Scientist: How does a binder grip a site where a proline, a tyrosine and a lysine sit close together, mixing nonpolar rings with polar groups and a positive charge? The target is Babesia Glutaredoxin-1, and the binder is a nanobody.

Target sequence: MRGSDISHWVNGSINKSKVVVFSKTTCPYCIKANGILNSVAPKQLTINQLDDNPDRAEIMEYFRETTGAATVPRVFIGGKFFGDCSKTVAANESGELKKVLEEAGCQ

Starting nanobody: QVQLVESGGGLVQAGASLRLSCAASGSINSGGVGFMGWYRQAPGKQRELVAAIFLTDGFPNYADSVKGRFTISRDRAKNMVYLQMNSLKPEDTAVYYCNFDQRLYDYEYESWGQGTQVTVSS

Co-folded model of the target and the binder:
Amino acid sequence: MRGSDISHWVNGSINKSKVVVFSKTTCPYCIKANGILNSVAPKQLTINQLDDNPDRAEIMEYFRETTGAATVPRVFIGGKFFGDCSKTVAANESGELKKVLEEAGCQ
Amino acid sequence: QVQLVESGGGLVQAGASLRLSCAASGSINSGGVGFMGWYRQAPGKQRELVAAIFLTDGFPNYADSVKGRFTISRDRAKNMVYLQMNSLKPEDTAVYYCNFDQRLYDYEYESWGQGTQVTVSS
Repeated sequence: MRGSDISHWVNGSINKSKVVVFSKTTCPYCIKANGILNSVAPKQLTINQLDDNPDRAEIMEYFRETTGAATVPRVFIGGKFFGDCSKTVAANESGELKKVLEEAGCQ
Repeated sequence: QVQLVESGGGLVQAGASLRLSCAASGSINSGGVGFMGWYRQAPGKQRELVAAIFLTDGFPNYADSVKGRFTISRDRAKNMVYLQMNSLKPEDTAVYYCNFDQRLYDYEYESWGQGTQVTVSS
């Protein structure tokens, strides 16, 4: 309904911290990704839990259009879409996550 | 392709313990990201996560409300997942569902058991 308001809110949220996750507390993939990100960038992590957000469906459809999937987690680093849980796990294991965080000015 | 059958529910007094079991049949792919776990739903409430165990590394995750009281574990050889529930409280009363979830590329697969009732009386 208010696509410009959703876009504005999401983009503002993405830029609030160097690491921003859109998440649901009922999603084990979110718990795993959030745990990894909290361990490597605890002071620069903002988690937006969407469980009780009345605009959740519209926010997730915005993510389908802008990131390719309407799933959580949606992880943003340095204002850019980084990935989902699978990407976060793989990047952590390879050392890529630490490099991306350093490039974004974390730590 | 993955069928889940729960057992172990029942009526107990507050402070008691129960152990739920979930038997999985079919192929469980250990690649990619995926988990087996437990959700619960009380009347009039949304289904909520209780605990999950990830297929690749076996690391458990818990809802804050059960942390320290519940333990999830997996027997890979028997395709079993267990939920040990200690120090049960009336607010733990719910139908408990075993869940399998897997994500690979464009593929999403989830499966649910039929549920087992846990009732905790004060």

Colleague: All structures and binding outcomes here are computational predictions, and none comes from an assay. Numbering runs sequentially along each chain, without an antibody scheme.

At the start, binder F35 and F54 lie against target P28 and Y29 in a helix, with F54 also reaching target K32. Binder A52 meets target P28, binder D57 forms a salt bridge with target K32, and binder N61 rests on target I31. Binder V33, D101 and R103 gather around target Y29, while framework residues Y39 and L49 meet target T26.

Scientist: What does E108D do in the first trial?

Colleague: The predicted effect is neutral, so the starting design stays. Either acid at this CDR3 position only grazes target T71, which may be why shortening it matters little.

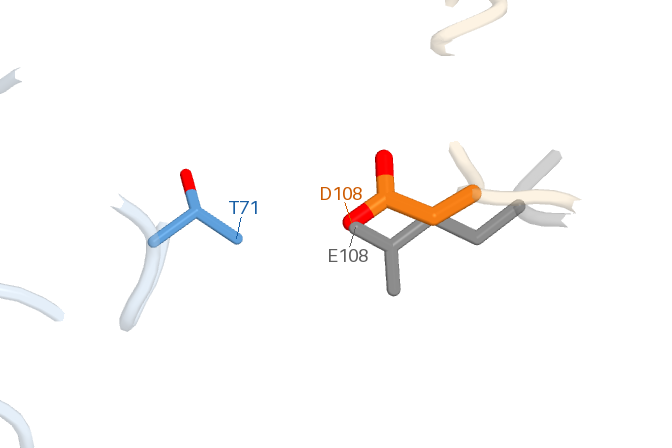
E108D is shown near target T71, with the old side chain gray, the new one orange and target residues blue. These views use one predicted model apiece and draw its polar contacts as dashes; only those that persist from model to model count as bonds in the text.

Scientist: What about F35L, in CDR1?

Colleague: It has a negative predicted effect and is dropped. Leucine still meets target P28 and Y29, but binder Y39 and L49 lose contacts with target T26, and binder A52 leaves target P28. New contacts, including binder Y105 with target S86 and K87, apparently do not compensate.

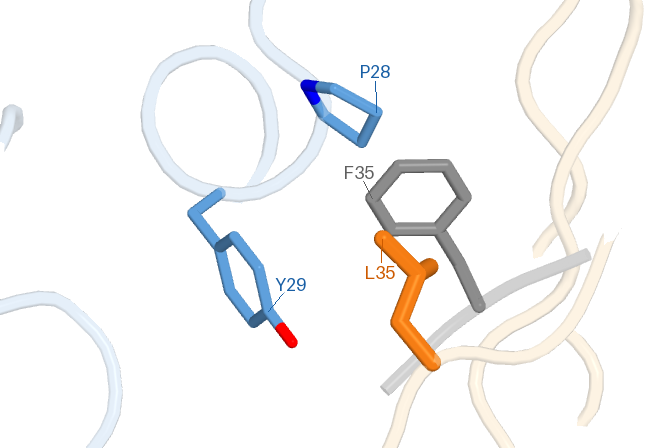
F35L is shown with target P28 and Y29.

Scientist: And F54V, in CDR2?

Colleague: The prediction is strongly negative. Phenylalanine spans target P28, Y29 and K32, whereas the valine variant has no reliable placement on the target. A short, branched side chain probably cannot cover that surface.

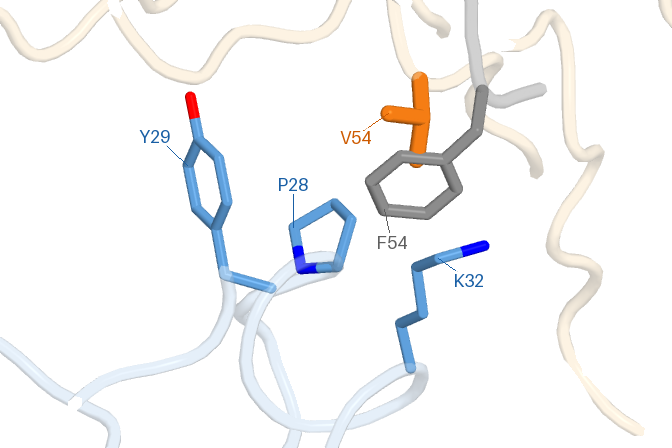
F54V is shown with target P28, Y29 and K32.

Scientist: How does P60T, also in CDR2, fare?

Colleague: Its predicted effect is strongly positive, making this the best design so far. Neither residue keeps a steady contact with the target, but the neighbors gain some: binder F59 settles against target K32, and binder N61 hydrogen-bonds to the backbone of target P28. Proline restricts backbone geometry, so replacing it may let the loop fit better. The next mutations build on T60.

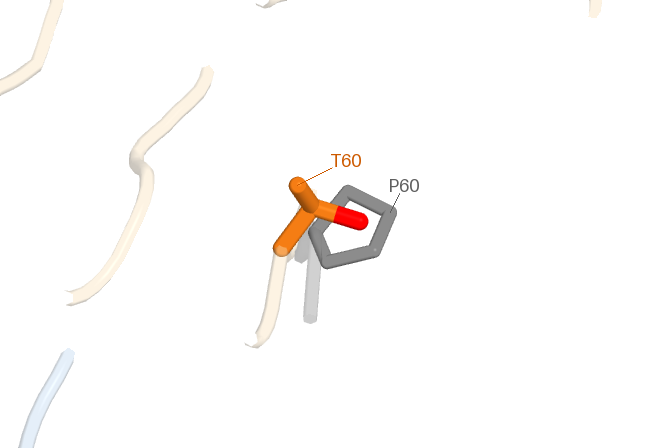
P60T is shown with no target residue close enough to draw.

Scientist: What does F35L do with T60 present?

Colleague: Here the predicted effect is strongly negative. Phenylalanine's packing against target P28 and Y29 gives way to an uncertain binding arrangement. Leucine is also hydrophobic, so the ring's size or flat shape seems to matter.

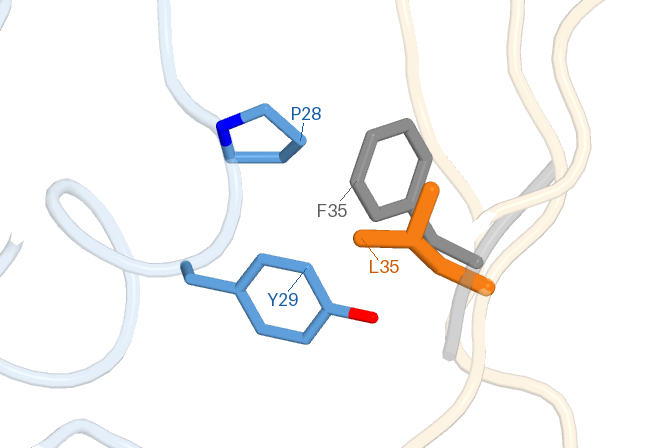
F35L appears beside target P28 and Y29.

Scientist: And the mutation F54Y?

Colleague: That comes out negative in the prediction. Tyrosine still lies against target P28 and K32 and adds a hydrogen bond to that proline's backbone, but stops packing against target Y29. Binder N61 loses its own bond to that backbone, while the backbone of binder Q102 gains one to target Y29. The added hydroxyl may be displacing an existing partner.

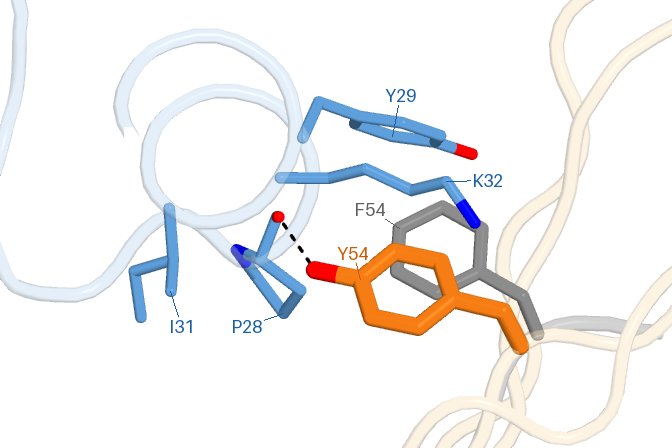
F54Y is shown with target P28, Y29, I31 and K32.

Scientist: What happens with F54L?

Colleague: A large negative effect is predicted. No dependable pose replaces the one where phenylalanine covers target P28, Y29 and K32, suggesting that hydrophobicity alone is insufficient here.

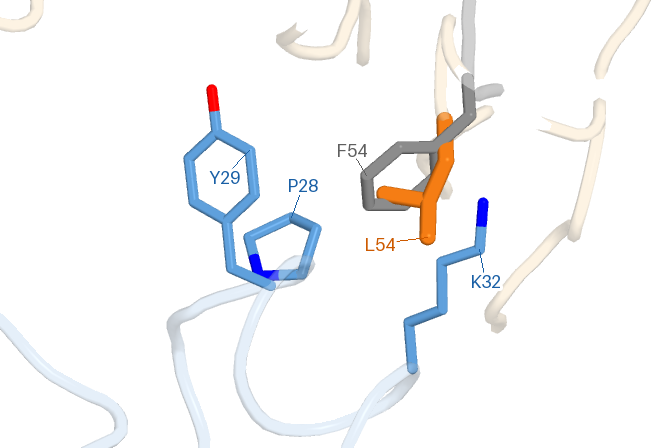
The F54L variant is laid onto the earlier design's pose, with target P28, Y29 and K32.

Scientist: How about F59L together with T60P?

Colleague: The pair's predicted effect is negative. Leucine only brushes target K32, where phenylalanine packs, and position 60 still has no steady contact, although the backbone of binder Q102 gains a hydrogen bond to target Y29. Reduced packing or the restored proline could be responsible, and this trial cannot separate them.

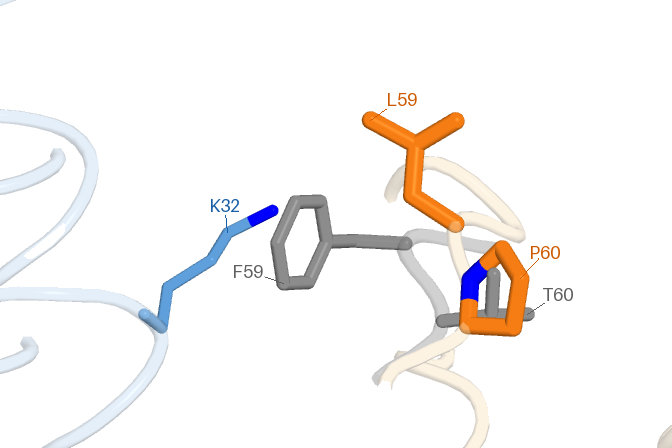
F59L and T60P are shown with target K32.

Scientist: What does G34V do in CDR1?

Colleague: Its effect is predicted to be negative. Glycine and valine both just skim target Y29, so the contacts do not explain the result.

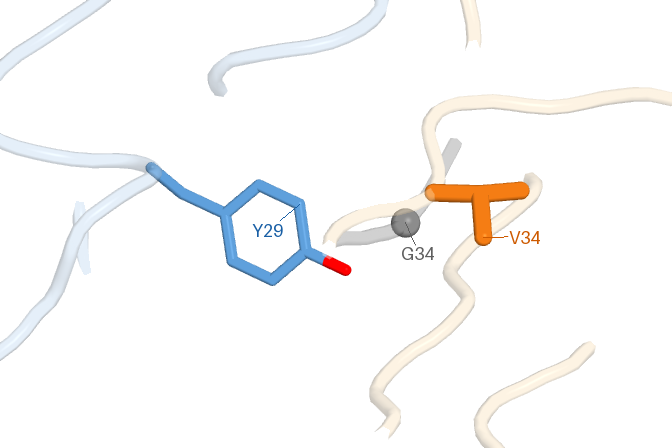
G34V is shown with target Y29.

Scientist: And F35Y combined with R103G?

Colleague: Together they have a strongly negative predicted effect. Beforehand, binder F35 covers target P28 and Y29, while R103 in CDR3 lies along target Y29 and hydrogen-bonds to the backbone of target V72. Afterward, the pose is unreliable. The added hydroxyl, the missing arginine side chain or both could be the cause.

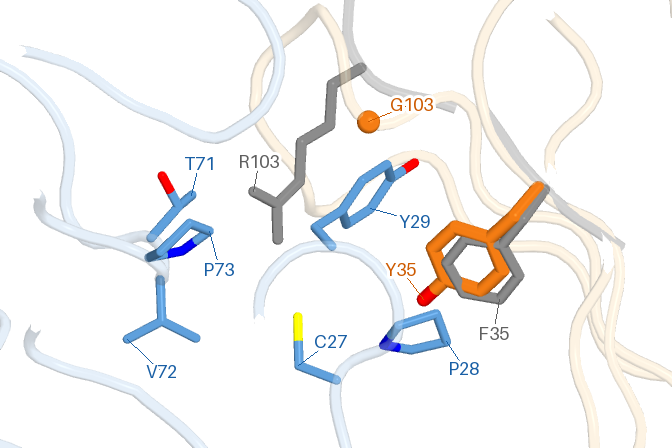
The F35Y, R103G variant is laid onto the earlier design's pose, with target C27, P28, Y29, T71, V72 and P73.

Scientist: What comes of F59R?

Colleague: The predicted effect is large and negative. A ring resting on target K32 becomes a positive charge near that positive lysine, so repulsion is a likely cause. The nanobody shifts, and CDR3 gains contacts with target E61, R64 and A70, while binder V33, L49 and F54 lose their packing against target Y29, T26 and K32, respectively.

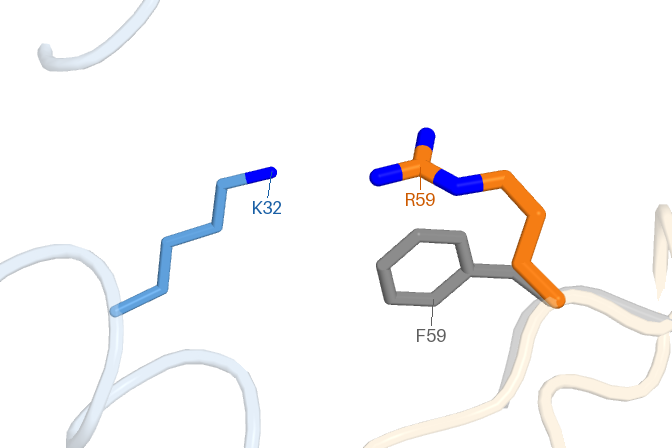
F59R is shown near target K32, with the old binder laid onto the new pose.

Scientist: What about A52M with F54L, both in CDR2?

Colleague: This trial is strongly negative in the prediction. Alanine tucks against target P28 beside the phenylalanine, but the variant cannot be placed with confidence. F54L alone already does that, so methionine's own effect remains unknown.

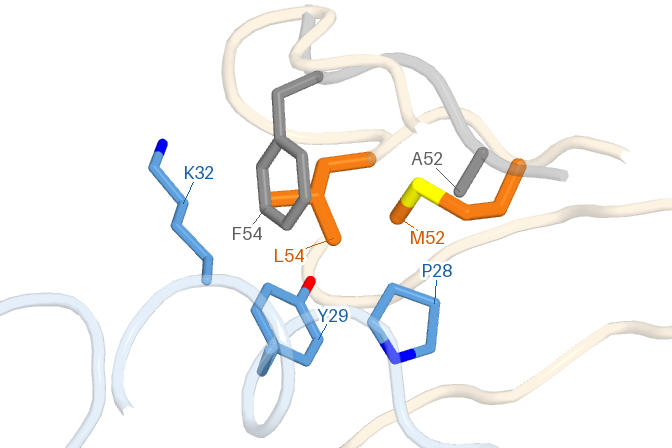
F54L and A52M are shown with target P28, Y29 and K32.

Scientist: And N61K, further along that loop?

Colleague: Its predicted effect is strongly negative. Asparagine fits against target P28 and I31 and hydrogen-bonds to the proline's backbone, whereas lysine yields no trustworthy pose. The longer side chain may miss that bond, and its charge may be unwelcome near target K32.

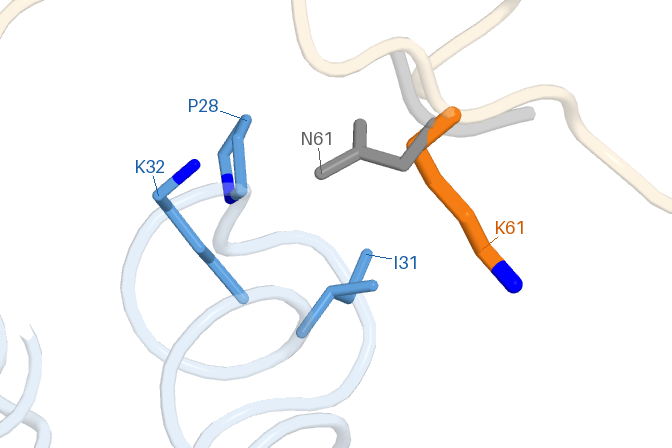
N61K is shown with target P28, I31 and K32.

Scientist: How does F54I compare with the best design so far?

Colleague: The prediction is negative. Isoleucine keeps contact with target P28 and Y29 but not K32, and the pose moves. Binder V33 comes off target Y29, and binder L49 off target T26 and P28, despite new contacts from binder G34, F35 and D106. Isoleucine seems to replace only part of the ring's surface.

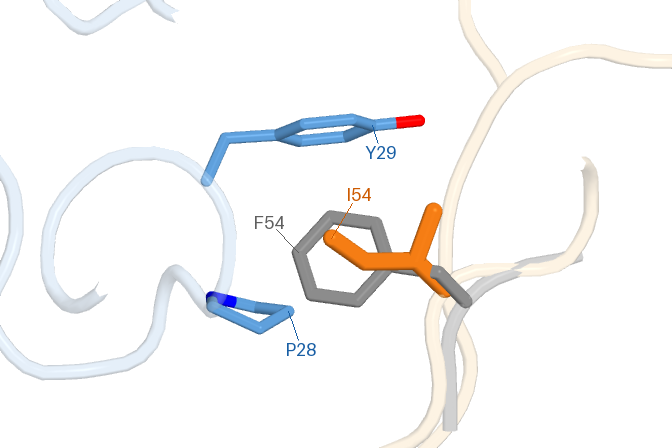
F54I is shown with target P28 and Y29, with the old binder laid onto the new pose.

Scientist: What do F54E and D101W do together?

Colleague: They have a large negative predicted effect, leaving the pose uncertain. Glutamate puts a charge where a ring covers target P28, Y29 and K32. Tryptophan replaces a small CDR3 residue that packs against target Y29 and hydrogen-bonds to it through both backbone and side chain. Either could be disruptive.

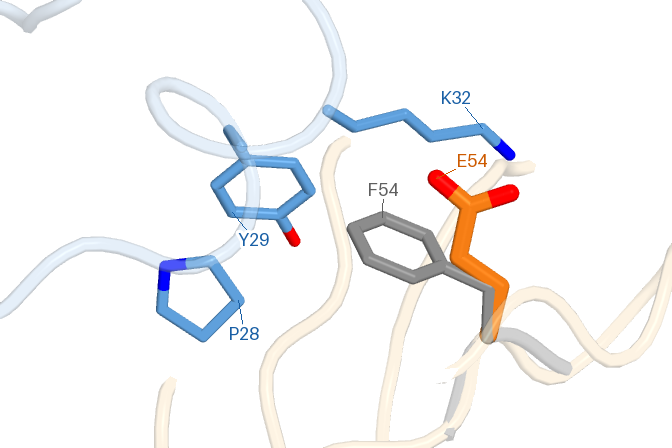
F54E is shown with target P28, Y29 and K32, with the variant laid onto the earlier design's pose.

Scientist: And F35R?

Colleague: Strongly negative, according to the prediction. No convincing complex emerges, plausibly because a flexible, charged side chain is a poor substitute for phenylalanine against the rings of target P28 and Y29.

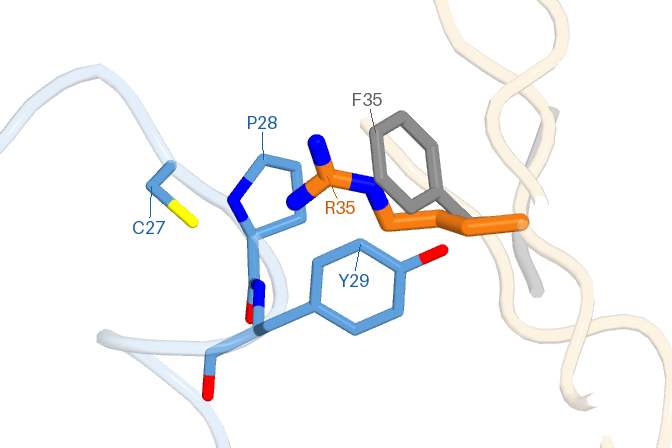
The F35R variant is laid onto the earlier design's pose, with target C27, P28 and Y29.

Scientist: What is the result of R103H?

Colleague: The predicted effect is strongly negative. Histidine still rests against target Y29 but lacks arginine's hydrogen bond to the backbone of target V72. This suggests that the position needs a donor long enough to reach that loop.

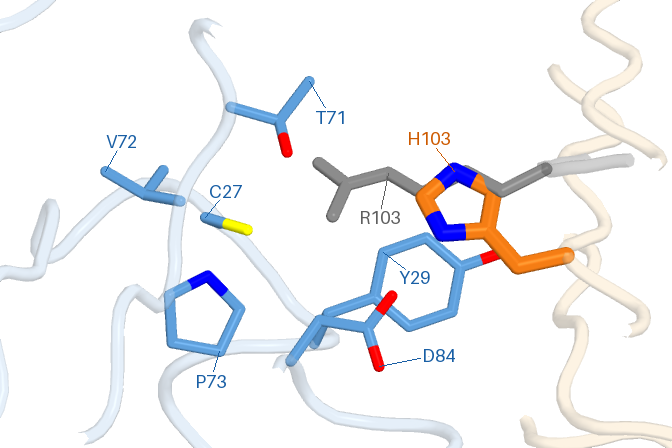
R103H is shown with target C27, Y29, T71, V72, P73 and D84.

Scientist: How about G32A in CDR1 with L104K in CDR3?

Colleague: A positive effect is predicted, and both carry forward in the best design so far. Neither position has a steady target contact before or after, so their contacts offer no explanation. Alanine might steady its loop and lysine might suit solvent exposure, but neither mutation can be credited alone.

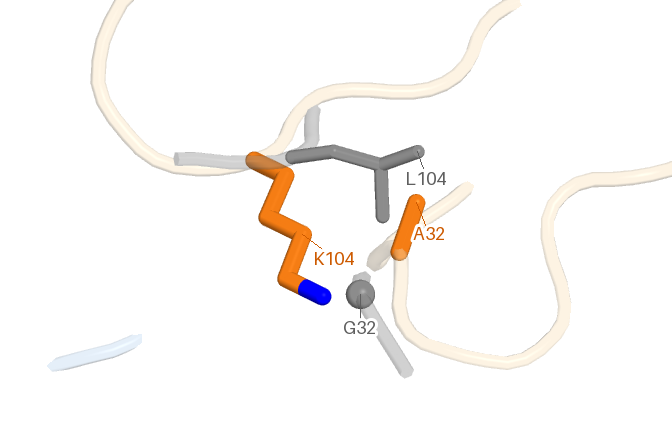
G32A and L104K are shown with no target residue close enough to draw.

Scientist: What does F35L with Q102N do on that design?

Colleague: Their predicted effect is strongly negative. Leucine still meets target P28 and Y29, while CDR3 position 102 loses its faint contact with that tyrosine. Binder V33 and D101 each lose a hydrogen bond to target Y29, and binder N61 loses its bond to target P28. New CDR3 bonds to target E61, R64 and A70 apparently do not compensate. This fits the earlier F35L trials, though Q102N may contribute.

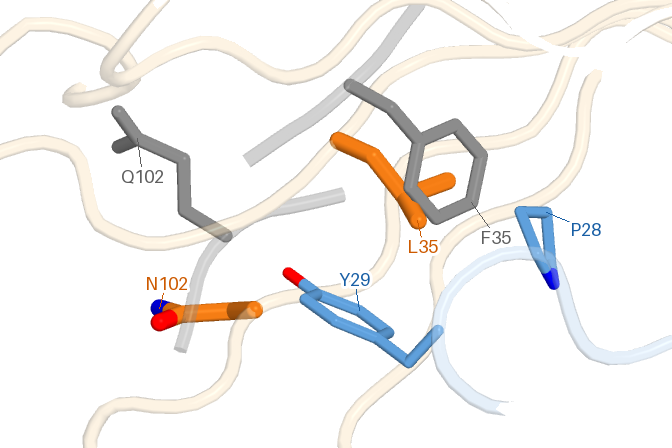
F35L and Q102N are shown with target P28 and Y29.

Scientist: Which design is best overall?

Colleague: The one carrying G32A, P60T and L104K. Their combined predicted effect relative to the start is strongly positive, and the interface is modelled with confidence.

Final nanobody: QVQLVESGGGLVQAGASLRLSCAASGSINSGAVGFMGWYRQAPGKQRELVAAIFLTDGFTNYADSVKGRFTISRDRAKNMVYLQMNSLKPEDTAVYYCNFDQRKYDYEYESWGQGTQVTVSS

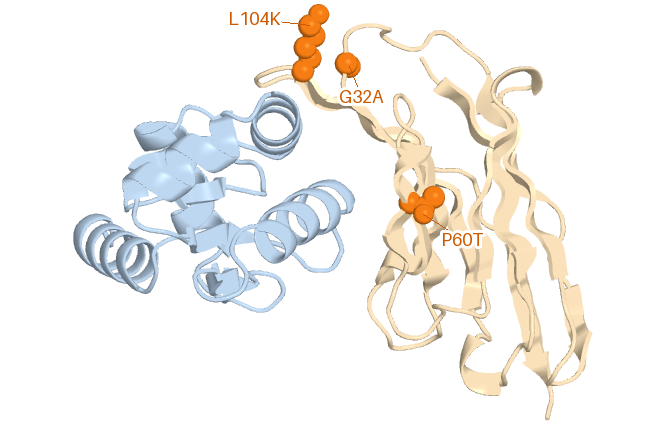
The whole final complex is shown with the target pale blue, the binder pale orange and the side chains of G32A, P60T and L104K as orange spheres.

Scientist: So what does this target want from a binder?

Colleague: The predictions favor phenylalanines at binder positions 35 and 54, covering target P28 and Y29. Around them, they favor well-placed hydrogen bonds: compact binder N61 to the backbone of target P28, and long binder R103 to the backbone of target V72. Target K32 is met by the ring of binder F59 and the negative charge of binder D57. That salt bridge, binder D101's bonds to target Y29 and the framework contacts with target T26 persist, though no trial isolates their value. Away from direct contact, the predictions favor threonine over proline at binder position 60, and A32 with K104 as a pair.

They disfavor aliphatic replacements for the central rings, as well as tyrosine at binder position 54, valine at 34, histidine at 103, and positive charge at 35, 59 or 61. They also favor preserving the contacts around target P28, Y29 and K32 over trading them for new ones farther out.